# Side-chain changes in a minibinder against a bacterial CheC-like domain protein

The binder covered a broad surface of the target, a bacterial CheC-like protein domain-containing protein. This surface ran from a helical patch of leucines and acidic residues, across a serine- and proline-rich loop, to strands and loops bearing several aromatic side chains.

Target: MNARMLSEDHYEVLREIINIGMGQAGAALAKLLDTFVELAVPNVTMIDAHQLTSVVAEVVDDPGEITAIRQAFYNQLHGEALVIYNRQGCRELADLLGYDDEDIDRSDQELLLDVGNILVGACMNGIAEQLNPGHELSFSPPSLFCENMPPDRLFSHHETSWNYALLLKVAFRLEQRAFSSHILIFMPEQSIDYLIQALDKWIEAL

Starting binder (78 residues): MTEFEKKLAEYRAKVDKAKREFREAAEGKSGKEYRKLYREYMKEVRRIFREFEKYFDEFAAEEGLPFGRESYLRRLRQ

The two are predicted to dock like this:
């Protein structure tokens, strides 16, 4: 097995750690929305760069267009997250967050950026605390990645600085609502060596 | 230390301060009250970001972000 590939033990531990981060992100979202949030089973896989379009397309339950925000994280571990919203869910978020006529600077984009920042921040900080207690990740500002765009056009002519990346898929739903959100976390090959070292230390501490 | 590195450190310090103040104000709160505080906090973060946004292209390039600096800028041209 290549020194850059995760072992089965690494994947098992990583799934457990991602569950913790996902739980923290779900709790943060539930606190923001004052409602119950359902969590899906997380998925961890290795992908190559040409799979980007198909990976995003797989998480779109509704036909057609998606809106997504991006946010980078760094400090030992580095990568980027895409937070993908279905069209129906964007409307439900606006209703649940209680935007009213008094909020004159309200924007649908700002809503999605705010929710995405909470999800990515809580998820990644939860993971990072398990791997390296006391170390904090830094985050870029969240930014709009796409708005109402079909998945097959997101990465047309896209150039990446990586060939392979570890992909973490995390999903959230609101009870009895159409809202769903997916977080796709990409850690490119340059980050994987650091992740393996952190997982080894975590395993040794057991 | 380059001008970019000094600005990045300044950006991080301002965001960390806003985050700390939000955590203190939001302790024990939920629902509408929490949402109001969170919106105020994010308004401050966006204000801080606008102060530093011209340096963000170098930041994305130096950190080797998966989607690169071009994907940050692509939206602005559309």
């Amino acid at each position: 097995m290549n020194a850059r590939m995760l072992s089965e033990d690494h994947y098992e531990v990583l799934r457990e750690i991602i569950n913790i981060g996902m739980g923290q992100a779900g709790a943060a979202l539930a606190k923001l929305l004052d409602t119950f949030v359902e969590l899906a089973v997380p998925n961890v896989t290795m992908i190559d760069a040409h799979q980007l379009t198909s990976v995003v397309a797989e998480v779109v339950d509704d036909p057609g267009e998606i809106t997504a925000i991006r946010q980078a994280f760094y400090n030992q571990l580095h990568g980027e997250a895409l937070v993908i919203y279905n069209r129906q869910g964007c409307r439900e978020l606006a209703d649940l967050l209680g935007y009213d006529d008094e909020d004159i600077d309200r924007s649908d984009q700002e809503l999605l950026l705010d929710v995405g920042n909470i999800l990515v921040g809580a998820c990644m900080n939860g993971i990072a605390e398990q791997l390296n207690p006391g170390h904090e990740l830094s985050f870029s500002p969240p930014s709009l990645f796409c708005e109402n765009m079909p998945p097959d056009r997101l990465f047309s002519h896209h150039e990446t600085s990586w060939n392979y990346a570890l992909l973490l898929k995390v999903a959230f739903r609101l009870e009895q609502r159409a809202f769903s959100s997916h977080i796709l976390i990409f850690m490119p090959e340059q980050s994987i060596d650091y992740l393996i070292q952190a997982l080894d230390k975590w395993i040794e501490a057991l | 230390m380059t001008e970019f590195e000094k600005k990045l450190a300044e950006y991080r310090a301002k965001v960390d301060k806003a985050k700390r103040e939000f955590r203190e104000a939001a302790e024990g709160k939920s629902g509408k009250e929490y949402r109001k505080l969170y919106r105020e906090y994010m308004k401050e973060v966006r204000r801080i970001f606008r102060e530093f946004e011209k340096y963000f292209d170098e930041f994305a390039a130096e950190e080797g972000l998966p989607f690169g600096r071009e994907s940050y800028l692509r939206r602005l041209r559309q």

All structures and binding outcomes were computed predictions, not measurements. Initially, the binder's second helix stretched from target L32 and D114 past P141 to Y74, and the following loop placed binder L65, P66 and F67 around target E80. Each trial modified the working design, the best so far, and was compared with it.

Trial 1. With F49V, the predicted interaction was undermined. F49, in the binder's second helix, had rested on target P141. The variant could not be placed confidently, so it remained a conjecture that valine was too short to cover the proline ring.

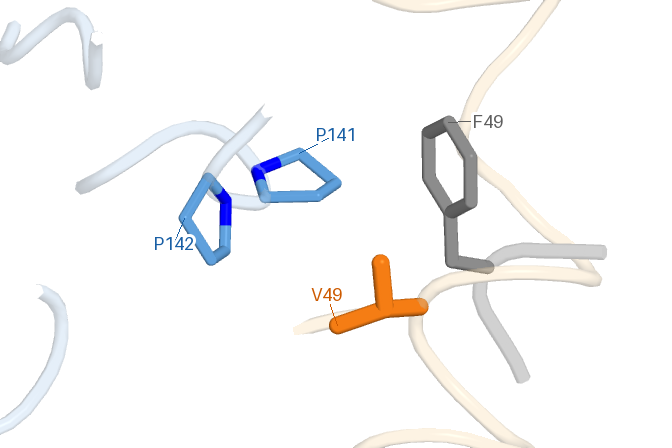
F49V near target P141 and P142, with the old side chain gray, the new one orange and target residues blue. In every panel, a dashed line is a polar contact in that particular model; some don't hold up in repeat predictions, and the text doesn't count them.

Trial 2. Checked in silico, F56Q looked like a downgrade. Further along that helix, F56 had lain against target S140 and P141. No reliable arrangement emerged for the variant, but a polar amide may have replaced the broad ring poorly.

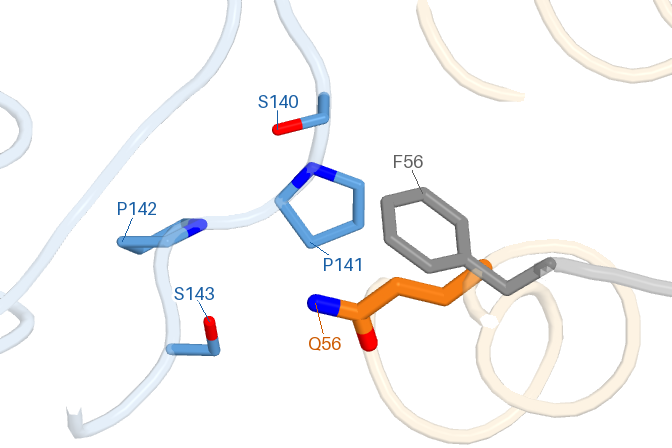
F56Q beside target S140, P141, P142 and S143.

Trial 3. Q78F was judged neutral for predicted binding and was not kept. The binder's last residue, previously without a stable partner, now touched target M149. Binder P66 and F67 lost contacts, including a backbone hydrogen bond to target E80, perhaps cancelling the gain.

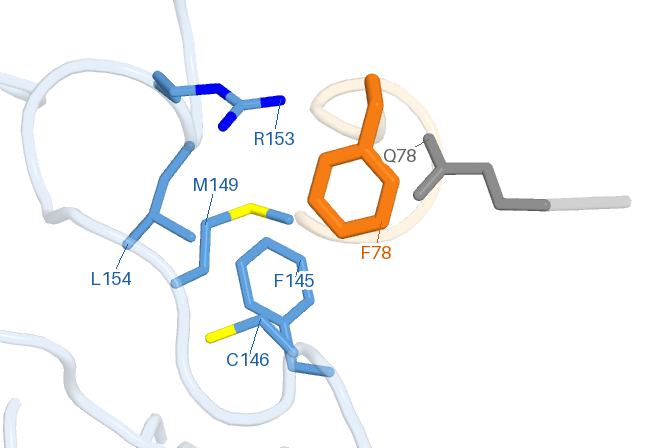
Q78F near target F145, M149 and L154, with the old binder overlaid on the new pose.

Trial 4. For K29A, the model gave unaltered binding, and the starting sequence stayed. This loop lysine had made no lasting target contact, and alanine only grazed target K31, suggesting a peripheral position.

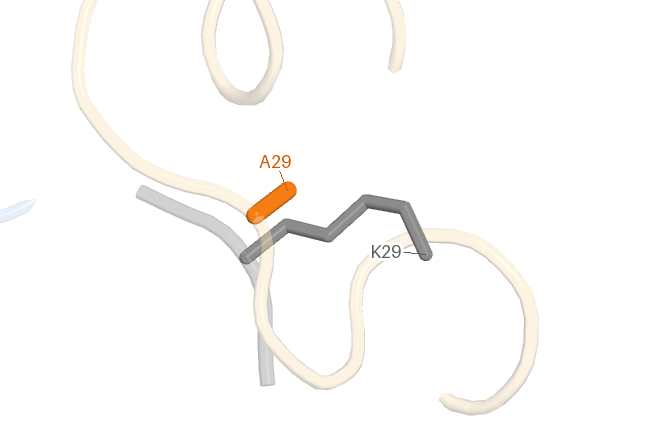
K29A, with no target residue near enough to draw.

Trial 5. With Y72D, the predicted interaction was essentially undisturbed. The third helix lost the tyrosine's packing against target R70 and its hydrogen bond to S140. Neighbouring binder L73 settled against target R70 and F145, possibly compensating. The change was not retained.

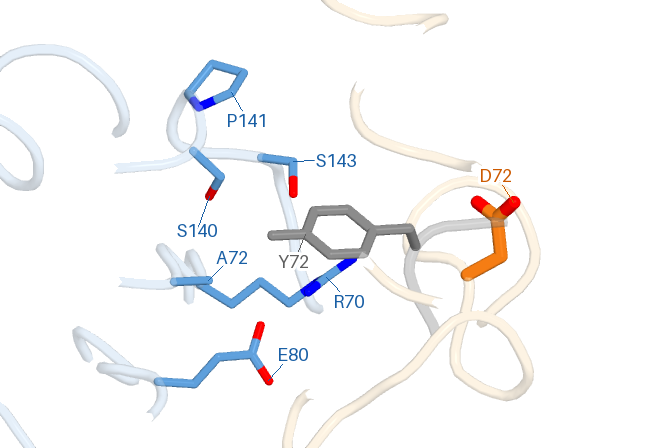
Y72D near target R70, E80 and S140.

Trial 6. Checked together in silico, F49Y and L65F looked like a large upgrade, and both entered the working design. Y49 lay on target P141 as phenylalanine had. In the binder's loop, F65 kept leucine's contacts with target A72 and E80 and added Y74, H78, G79 and W162. The binder shifted, and its G64 gained a backbone hydrogen bond to target W162. The larger ring plausibly filled this aromatic-lined site better, although neither change was tested alone.

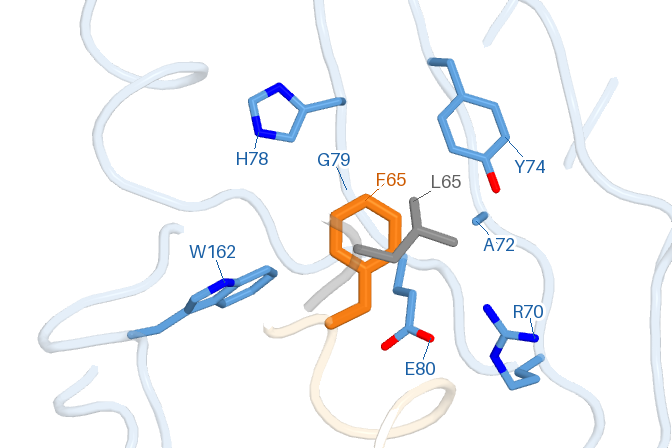
L65F among target A72, Y74, H78, E80 and W162.

Trial 7. R77G counted as a loss for predicted binding. R77, in the third helix, had only brushed target S156, and glycine held no contact. Distant interactions disappeared, including the salt bridge from binder R46 to target E110. Glycine may have loosened the helix; the local contacts explained little.

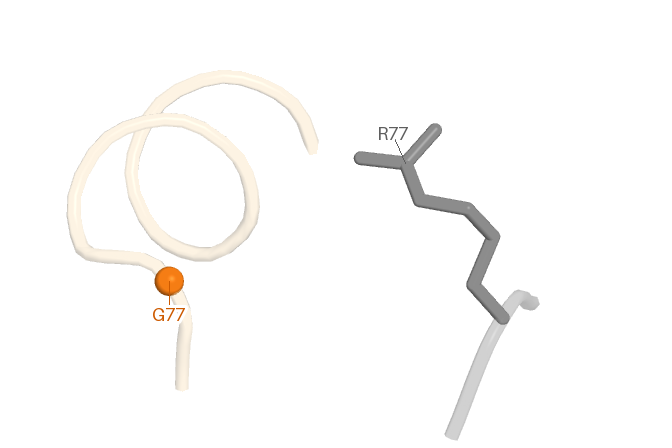
R77G, with the old binder overlaid on the new pose and no target residue near enough to draw.

Trial 8. For K19G, the model gave impaired binding. The first helix lost a marginal contact with target N125, while binder G64 and G68 lost backbone hydrogen bonds to target W162 and E80. Glycine's low helix propensity was again a possible cause.

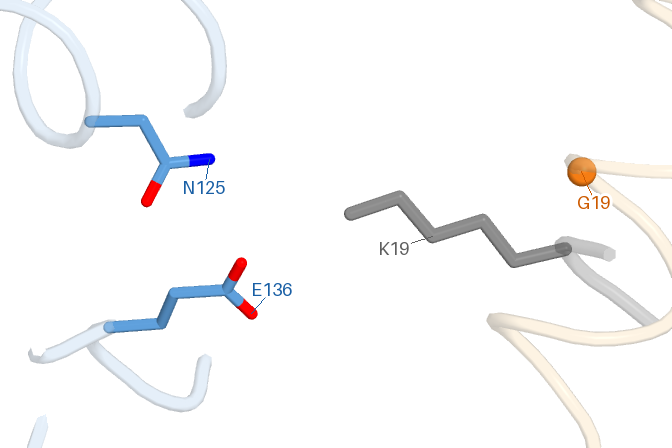
K19G near target N125 and E136.

Trial 9. With F67L, the predicted interaction was severely undermined. This loop phenylalanine had nestled among target V56, R70, E80, L82, F145, F155 and F186. Leucine kept the backbone hydrogen bond to E80 but packed against only E80 and L82, and the binder moved. The smaller side chain apparently could not reach the target's phenylalanine cluster.

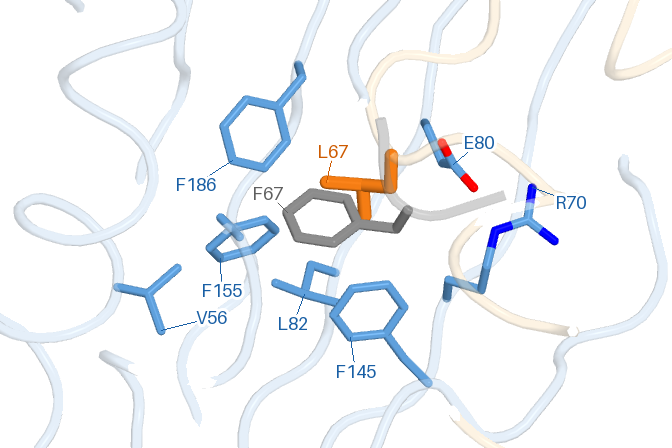
F67L among target E80, L82, F145, F155 and F186.

Trial 10. Checked in silico, Y34P looked like a major upgrade and was carried forward. Early in the second helix, tyrosine had touched target K31 and L32, whereas proline touched only K31. The binder repositioned: its Y11 met target S138, and its R39 formed a salt bridge with target E110, while binder R46 lost those with E110 and D114. Proline is often tolerated near a helix's start, and the benefit may have come from this reseating.

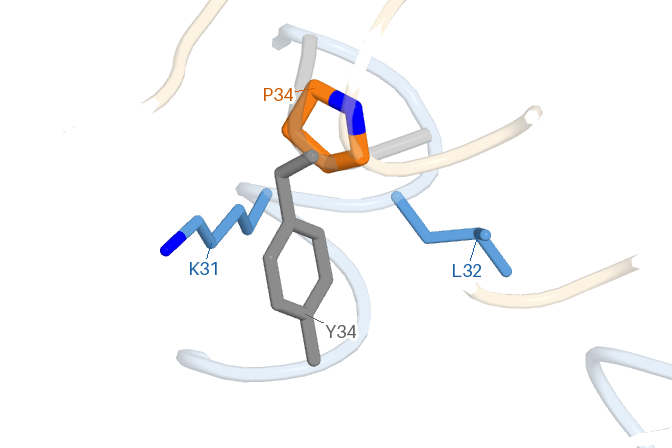
Y34P beside target K31 and L32.

Trial 11. E3K with P34Y counted as a heavy loss for predicted binding. Position 3, in the first helix, engaged the target with neither side chain. Y34 regained target L32, the binder shifted, and its Y11 and R39 left target S138 and E110. This resembled trial 10 in reverse, though E3K could also have contributed.

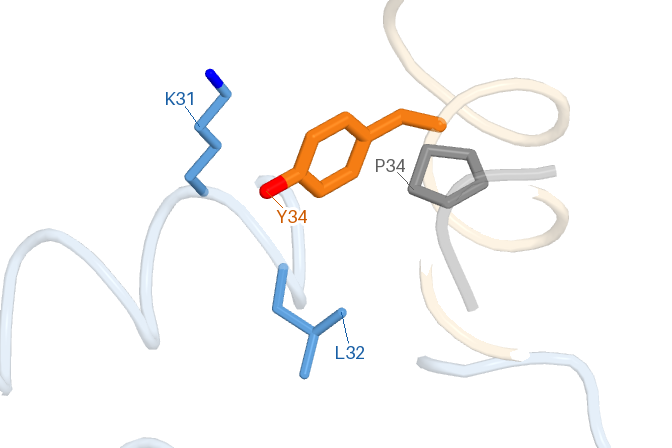
P34Y beside target K31 and L32.

Trial 12. For E70N, the model gave greatly impaired binding. The third-helix glutamate had lacked a steady partner, whereas asparagine lay against target F145. The binder shifted, its Y11 losing a hydrogen bond to the target F139 backbone and its Y38 leaving target D114. That rearrangement may have outweighed the added contact.

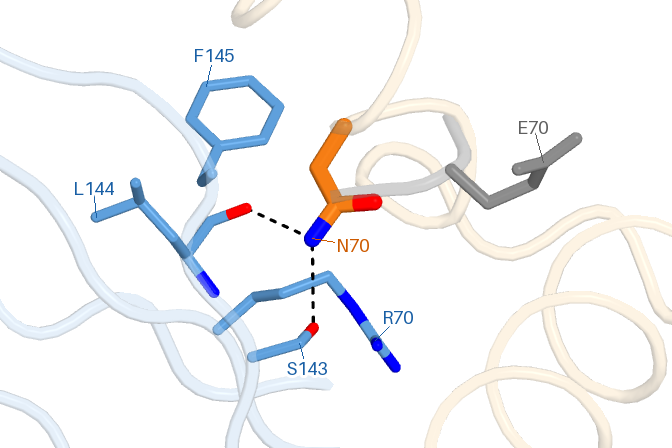
E70N near target R70, L144 and F145, with the old binder overlaid on the new pose.

Trial 13. With R12K and P34Y, the predicted interaction was weakened. In the first helix, R12 had hydrogen-bonded to target S138, while lysine merely skimmed E136. Y34 touched target K31 as proline had, but the binder moved and its L8 and Y11 lost contacts. The two changes' effects could not be separated.

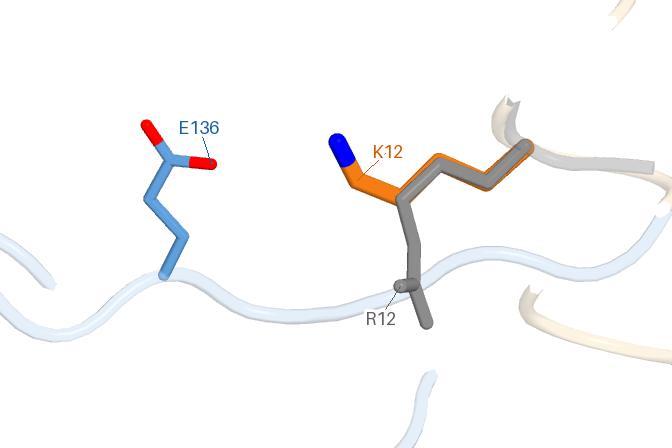
R12K near target E136, with the old binder overlaid on the new pose.

Trial 14. Checked in silico, P34Y with E70N looked like a downgrade. Y34 added target L32 to K31, N70 found no stable partner, and binder R39, M42 and E63 lost packing against target E110, P141 and H78, respectively. The decline was milder than for E70N alone, suggesting that the effects were not additive.

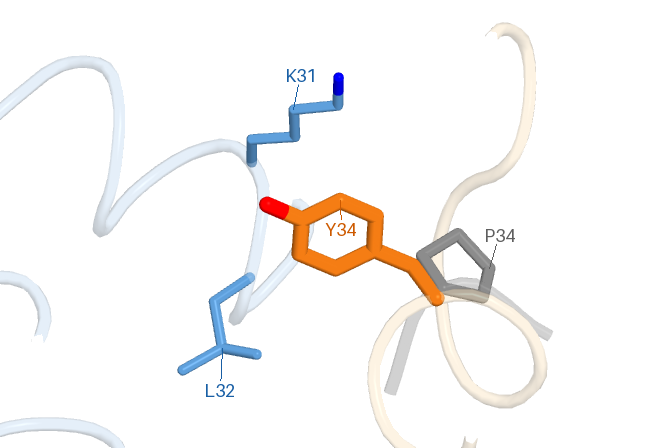
P34Y next to target K31 and L32.

Trial 15. R12I counted as a large loss for predicted binding. Isoleucine still touched target S138 but could not supply arginine's hydrogen bond, and binder L8 and Y11 lost contact with that serine. A long hydrogen-bond donor probably helped to position the first helix.

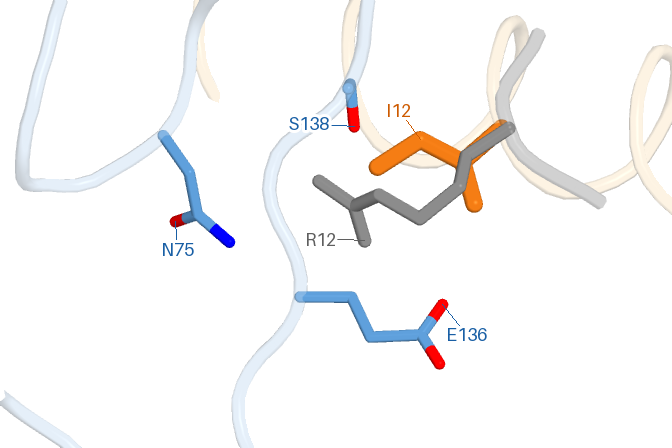
R12I near target N75, E136 and S138.

Trial 16. For Y49G with F56M, the model gave sharply impaired binding. Y49 had covered target S140 and P141, whereas glycine scarcely reached P141. Position 56 exchanged target Y74 for P141, and in the shifted complex binder Y38 lost its hydrogen bond to target N117. Lost ring packing and a more flexible helix were both plausible causes, with neither change isolated.

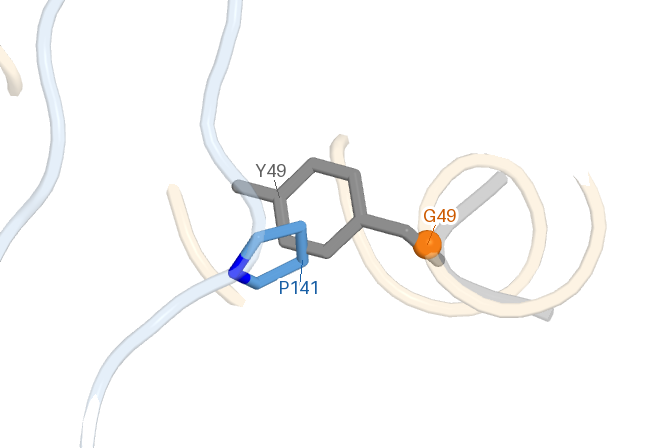
Y49G beside target P141.

Trial 17. With F67Y, the predicted interaction was undermined. Tyrosine kept target L82, F145, F155 and F186 and added L52, but lost packing against E80 and H158 and the backbone hydrogen bond to R70. Its ring probably preserved more of the fit than leucine had, while its hydroxyl may have suited the largely nonpolar pocket poorly.

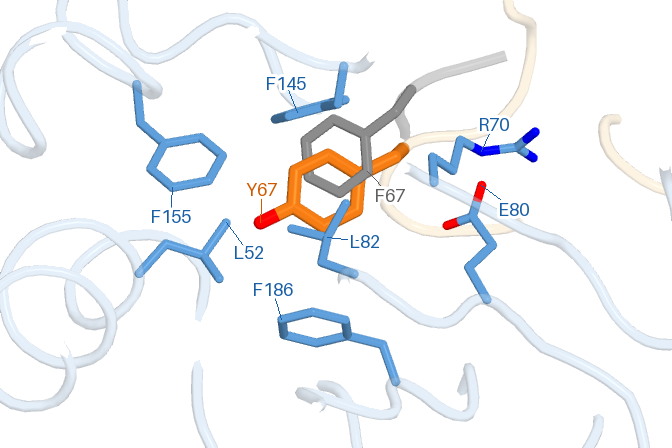
F67Y among target L52, L82, F145, F155 and F186.

The best design was that of trial 10, which carried Y34P, F49Y and L65F. Its interface was modelled confidently, and it was predicted to bind far better than the start.

Final binder: MTEFEKKLAEYRAKVDKAKREFREAAEGKSGKEPRKLYREYMKEVRRIYREFEKYFDEFAAEEGFPFGRESYLRRLRQ

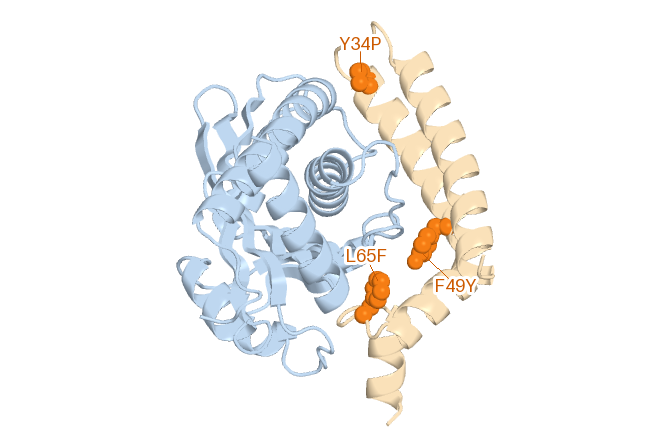
The final complex, with the target pale blue, the binder pale orange and side chains differing from the start as orange spheres.

Overall, the predictions favored aromatic binder side chains across much of the interface: F67 in the pocket of target L82, F145, F155 and F186, a ring at 49 over target P141, and F56 and F65 against target Y74, with F65 also reaching W162. The gain from F65 and Y49 was established only for the pair. The predictions also favored binder R12 bonding to target S138, and proline at 34, which accompanied the pairing of binder R39 with target E110. They disfavored leucine or tyrosine at 67, isoleucine at 12, asparagine at 70, removal of the rings at 49 and 56, and glycine at the helical positions tried. The changes at binder positions 29, 72 and 78 made little predicted difference.